Tuning a minibinder against a bacterial pyrophosphokinase

Our starting design is a 78-residue minibinder aimed at 2-amino-4-hydroxy-6-hydroxymethyldihydropteridine pyrophosphokinase, a bacterial enzyme of folate synthesis. All structures and binding outcomes here are computed, with no experiment behind them.

Target: MARVLVALGSNLGDRLDHLRQAVEALRSYVDVEAVGGVYETAPMYVADQPAFYNTALIGTTDLGPWPLLKAMKGIEQDLGRQARARNGPREIDVDLIAYGRAHVIFRPGGERLEVPHPRARERRFVLAPLADIASDFEIVGQGRINDLLPATETQLGSVLLTGHAVLSL

Starting design: SEEIYQEMYDLIKSFMKELIKGKNASFELSVNENKIVLIYEDDKGNGLTITILSDEEITEEDARLTMKIASDFINDVQ

This is the structural model for those sequences.
């Protein structure tokens, strides 16, 4: 079994409901231990893009990283297809941020797949919800979440905690 | 230390099942005190790099077992 970090985001439709549906779908593959706060991420650099709701989870899985990545892509397609199949991109993003202590770069026929996510340390919308639930987790090759978060301080004004929760109390 | 070599084997198995392998493949293992790095490349442009961090010092025996299992798996899958 491996401990995993998963980041989630939605910027179309009922954003909170999409996050909730994605977490519930992930329970088929991940024993979810905790879900972070819901953050609203302002699209400061893209004029017509709606703001995101972002959250993250920590859990354990019996799947290898590749079967897990395929399952997560399936969740994105199913939830996007259900909500807006004809209108292009999916309403939910599900990203594997870390898989235990392993760093894997896989190039099937020249494509590139990488876990941990290579840009996690630069993204406050990933790190902030993870800091709620996994602040001492080390993302291999990048550092501990509580050490990484301060370096994203310039993003404070664009990544704001909401009053929403994915899981009921 | 059994956990590290089993973790490497499971990762290799998970990824190598998904490849259509090339003919001329290289396979390389690098070990230091707290990590193991495995590199596979072939002439179809496939590549796999796995790094595993260890809380404990990785012994020469751990490295040899990891290489043997990785090599056996690669040979069996080809």
């Amino acid at each position: 079994m491996a401990r995993v970090l998963v980041a989630l985001g939605s910027n179309l439709g009922d954003r909170l409901d999409h996050l909730r549906q994605a977490v519930e779908a992930l329970r088929s593959y991940v024993d979810v231990e905790a879900v972070g706060g819901v953050y609203e991420t302002a699209p400061m650099y893209v004029a017509d893009q709606p703001a995101f709701y972002n959250t993250a989870l920590i859990g354990t899985t019996d799947l290898g990283p590749w079967p897990l990545l395929k399952a997560m892509k399936g969740i994105e397609q199913d939830l996007g297809r259900q909500a807006r199949a004809r209108n292009g991109p999916r309403e939910i993003d599900v990203d594997l941020i870390a898989y235990g202590r392993a760093h894997v770069i896989f190039r099937p026929g020249g494509e590139r797949l990488e876990v941990p996510h290579p840009r996690a340390r630069e993204r406050r919308f990933v790190l902030a919800p993870l800091a709620d639930i996994a602040s001492d987790f080390e993302i291999v090759g990048q550092g501990r979440i509580n050490d990484l978060l301060p370096a994203t301080e310039t993003q404070l004004g664009s990544v704001l905690l909401t009053g929403h929760a994915v899981l009921s109390l | 230390s059994e956990e590290i070599y089993q973790e490497m084997y499971d990762l290799i198995k998970s990824f190598m099942k998904e490849l259509i392998k090339g003919k001329n493949a290289s396979f390389e293992l690098s070990v230091n005190e707290n990590k193991i790095v495995l590199i596979y490349e072939d002439d179809k442009g496939n590549g796999l790099t796995i790094t595993i961090l260890s809380d404990e010092e990785i012994t020469e025996e751990d490295a040899r077992l990891t290489m043997k299992i990785a090599s056996d798996f690669i040979n069996d899958v080809q």

The binder's third strand pairs with the target's backbone from R101 to G110. Alongside it, the first helix rests L11, F15 and L19 on a largely hydrophobic target patch: P65, W66, Y99, V104, F106 and P108. Binder E7, E18 and E41 form salt bridges with target R101, K70 and R107, respectively. Each mutant is built on the best design so far and compared with it.

1. Problem: Binder F15 nestles against target P65, W66, V104 and F106. Would F15Y be a predicted gain or loss for binding?

Solution: Neither. Tyrosine keeps the same partners, so the aromatic ring probably does the work and the hydroxyl adds little.

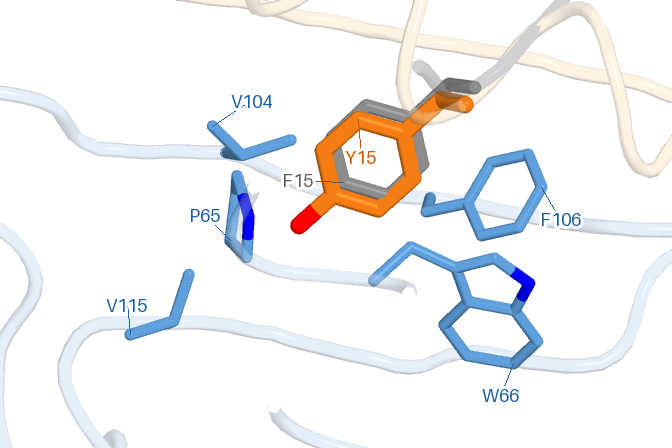
F15Y beside target P65, W66, V104 and F106, with the old side chain gray, the new one orange and target residues blue. In every panel, a dashed line is a polar contact in that particular model; some don't hold up in repeat predictions, and the text doesn't count them.

2. Problem: I50, on the binder's third strand, leans on target V104. In which direction does I50V push predicted binding?

Solution: It stays put. Valine still reaches V104 and, like isoleucine, has a branched shape that suits strands.

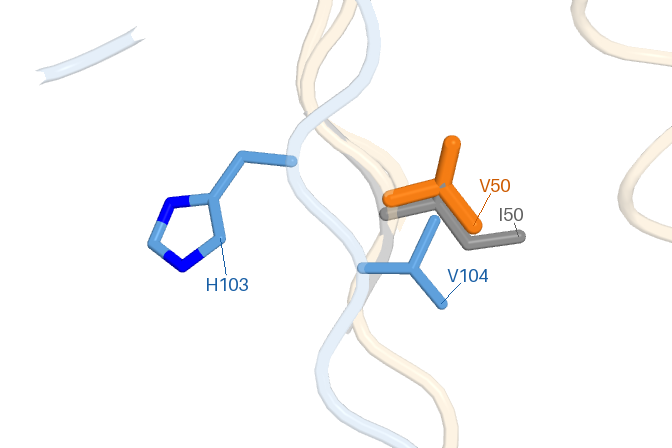
I50V near target H103 and V104.

3. Problem: Binder I4 grazes target R101, while E18 hydrogen-bonds to W66 and pairs with K70. Is the I4V, E18Q mutant predicted to bind more strongly?

Solution: No, about equally. V4 still grazes R101. Q18 loses the salt bridge but keeps the hydrogen bond and adds contact with target F106, possibly an even trade.

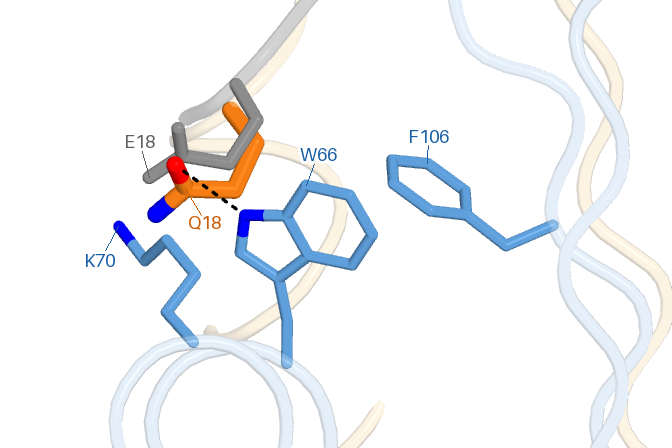
E18Q with target W66, K70 and F106.

4. Problem: Binder S14 skims target G64 through P67, and G47 bonds to the backbone of R107. Do S14Y and G47W give the target a stronger predicted partner?

Solution: No, a weaker one. Y14 meets G64 and W47 lies against R107, but binder E41 loses its salt bridge to that arginine. Tryptophan may crowd the pair, though either mutation could be responsible.

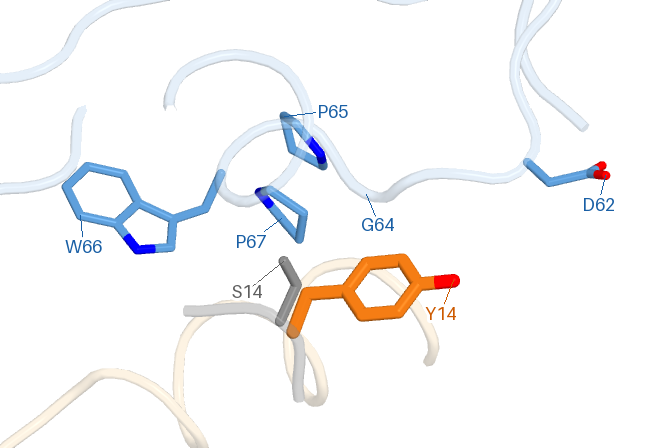
S14Y near target G64, P65, W66 and P67.

5. Problem: Binder Y9 has no lasting target contact, and S14 only brushes G64 through P67. Is Y9H with S14D a predicted gain, loss or neutral change?

Solution: A gain, and both mutations carry forward. H9 stays out of contact, while D14 fits against target G64 and P67 and hydrogen-bonds to the backbone of W66. Aspartate is well suited to an exposed backbone NH, a plausible explanation, but neither mutation is tested alone.

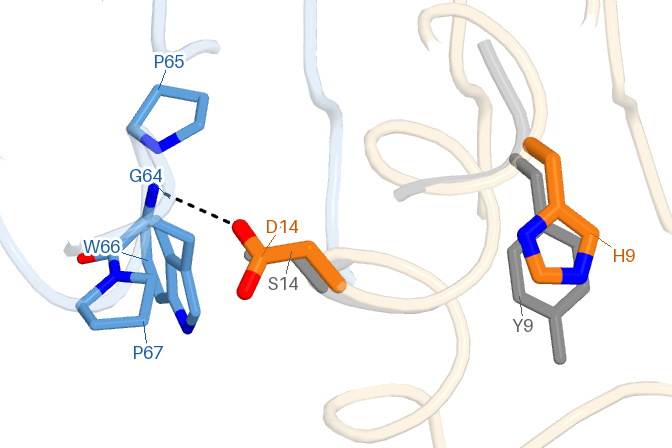
S14D and Y9H, with target G64, P65, W66 and P67.

6. Problem: Binder F15 covers target P65, W66, V104 and F106. Would F15V help or hurt predicted binding?

Solution: It hurts. Valine reaches only F106, and binder D14 and E18 lose their hydrogen bonds to W66. Since tyrosine is tolerated here, this arrangement seems to need a large ring.

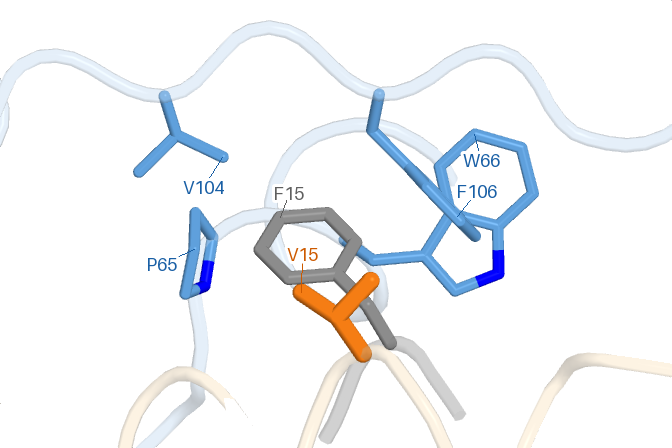
F15V with target P65, W66, V104 and F106.

7. Problem: Binder S1 makes no consistent target contact, and T51 pairs with the backbone of H103. Which way do S1W and T51M push predicted binding?

Solution: Downward. W1 finds no partner. M51 keeps the backbone bond and adds contact with H103, but binder L19 slips off target P108. Losing a strand-friendly threonine may matter, though the two mutations cannot be separated.

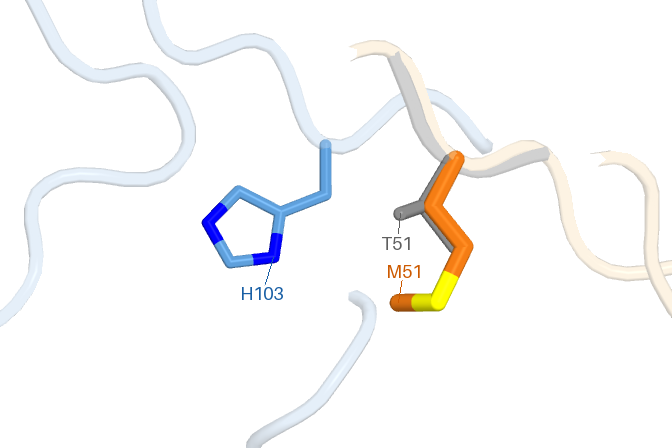
T51M beside target H103.

8. Problem: K23 sits in a binder loop without a stable target contact. Is the K23L mutant a stronger predicted binder?

Solution: Yes, far stronger, and it becomes the best design so far. L23 does not engage the target either, but the binder repositions. The strand stays paired, and I52 now meets target A102. The second helix takes over from the first, placing L65 on target Y99, I69 on P65, V104 and F106, and F73 on W66, F106 and P108. Leucine may favor this arrangement indirectly; the contacts do not reveal how.

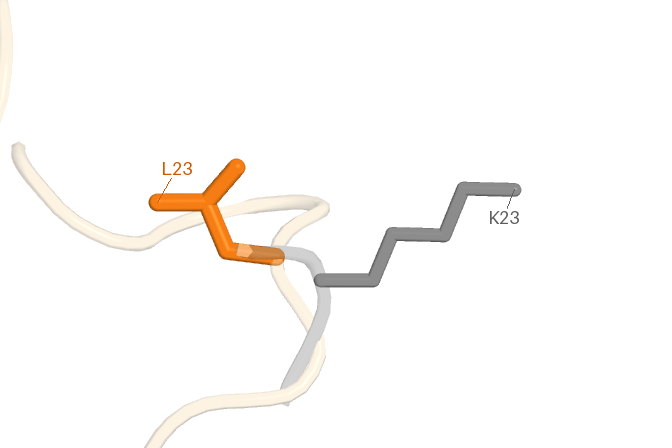
K23L, with the old binder laid onto the new pose and no target residue close enough to draw.

9. Problem: Binder G47 bonds to the backbone of target R107, and L48 touches F106. Do G47E and L48V make a stronger predicted partner?

Solution: No, an equivalent one. E47 adds a salt bridge to R107, and V48 still touches F106. Binder E41 already pairs with that arginine, so another acid may be redundant.

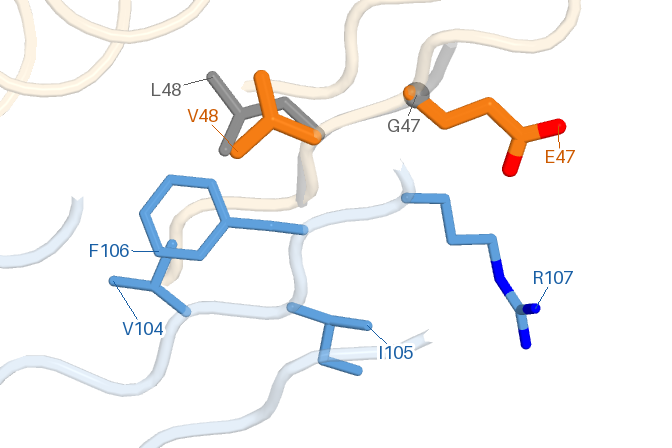
G47E and L48V along target V104 to R107.

10. Problem: Binder G45 and T49 make backbone bonds with target G110 and I105, respectively. Does G45Q with T49F count as a predicted gain, loss or neutral change?

Solution: A large loss. Both bonds survive, and the new side chains touch G109 and I105. But the binder shifts: first-helix contacts return, while L65 leaves target Y99 and I69 leaves P65. That rearrangement probably explains the cost, whichever mutation triggers it.

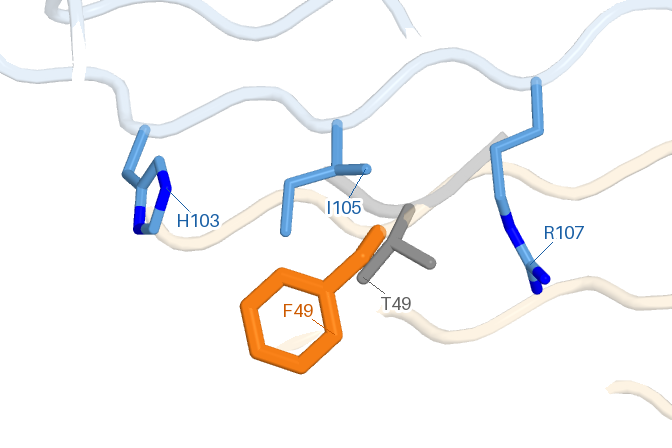
T49F among target H103, I105 and R107.

11. Problem: L65, on the binder's second helix, rests against target Y99. Would L65Y be a gain or a loss for predicted binding?

Solution: A large loss. Y65 has no lasting target contact, binder I69 lets go of P65 and V104, and the first helix moves back in. The bigger, stiffer ring likely cannot fit where leucine does.

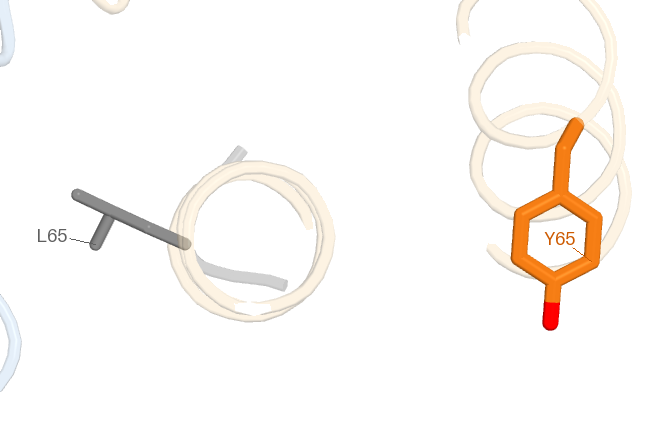
L65Y, with the old binder overlaid on the new pose and no target residue near enough to show.

12. Problem: Binder G45 bonds to the backbone of target G110. In which direction does G45N push predicted binding?

Solution: Sharply downward. N45 keeps the bond and touches G109, yet the binder again shifts toward its first helix, losing second-helix contacts with target Y99 and P65. Nothing in the local contacts explains the move.

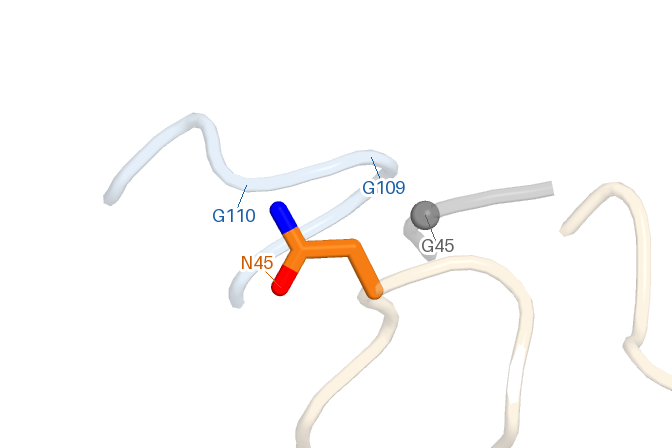
G45N beside target G109 and G110.

13. Problem: S54, in a binder loop, just brushes target R101. Is the S54Y mutant predicted to bind more tightly?

Solution: No, about the same. Tyrosine lies against R101 and hydrogen-bonds to it, but binder L53 loses its backbone bond to that residue. The effects may cancel.

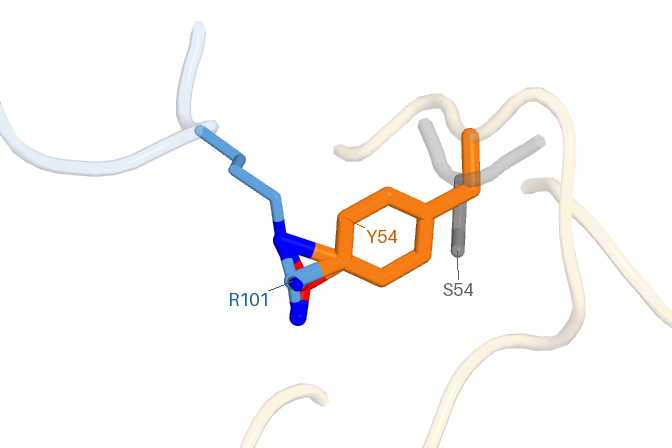
S54Y beside target R101.

14. Problem: Binder G45 meets target G110 backbone to backbone. Does G45E give the target a stronger predicted partner?

Solution: No, an equivalent one. E45 keeps the bond and touches G109, as asparagine and glutamine do, but the binder stays in place. Glycine is therefore not essential, and these contacts do not explain why glutamate is tolerated.

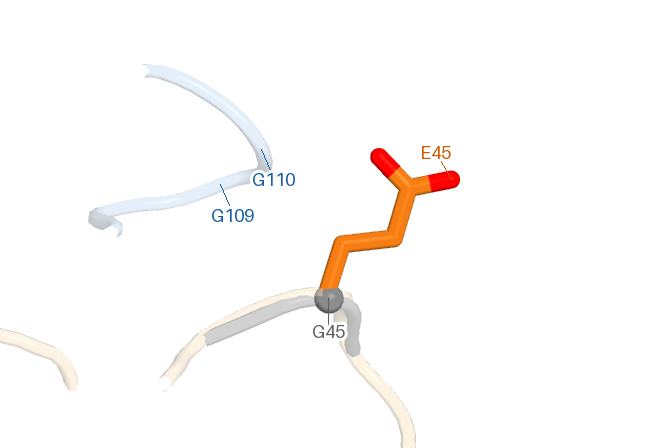
G45E beside target G109 and G110.

15. Problem: Binder G47 pairs with the backbone of target R107, and binder D62 forms a salt bridge with R101. Is G47A with D62S a predicted gain, loss or neutral change?

Solution: Neutral. A47 adds contact with R107. S62 loses touch with the target, but binder D55 takes up the salt bridge to R101, which probably compensates.

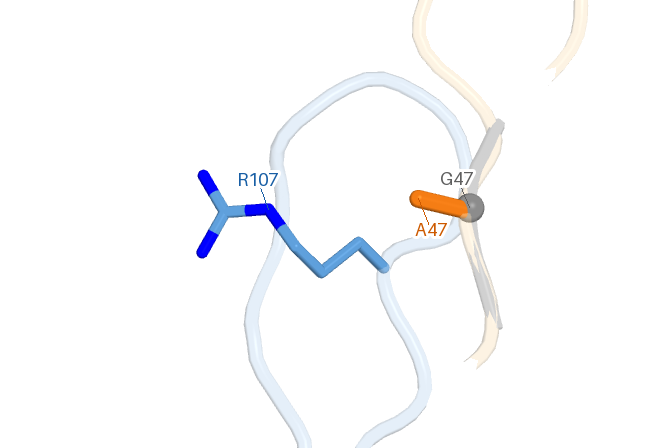
G47A next to target R107.

16. Problem: Binder N46 hydrogen-bonds to the backbone of target G109. Would N46H raise or lower predicted binding?

Solution: Neither. Histidine preserves the bond and also touches P108, apparently adding little.

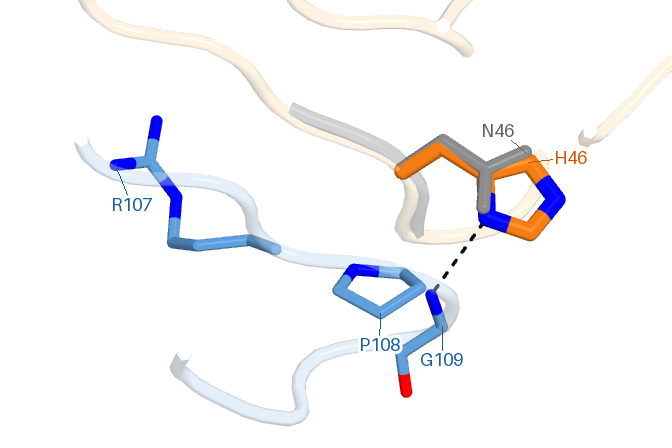
N46H near target R107, P108 and G109.

The best design overall is mutant 8, carrying Y9H, S14D and K23L. It has a confidently modelled interface and is predicted to bind far better than the start.

Final design: SEEIYQEMHDLIKDFMKELIKGLNASFELSVNENKIVLIYEDDKGNGLTITILSDEEITEEDARLTMKIASDFINDVQ

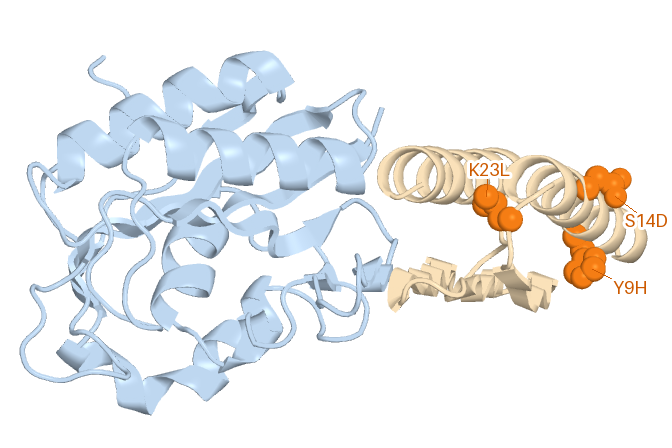
The final complex, with the target pale blue, the binder pale orange and side chains that differ from the start as orange spheres.

So what does this target want? The predictions favor a strand, binder positions 45 to 53, paired along target R101 to G110, with aliphatic side chains at 48, 50 and 52 facing F106, V104 and A102. Beside it, they favor the second helix covering the hydrophobic patch with leucine at 65, isoleucine at 69 and an aromatic ring at 73, an arrangement that arrives with leucine at 23. Acids complete the rim: binder E41 for target R107, D76 for W66 and K70, and D62 or D55 for R101.

The predictions argue against tyrosine at 65, asparagine at 45 and, while the first helix covers the patch, valine at 15. Larger side chains at 47, 49 and 51 deserve caution too, although W47, F49 and M51 each lose only in company with another mutation. Above all, they favor keeping the second helix seated over adding contacts at the edges.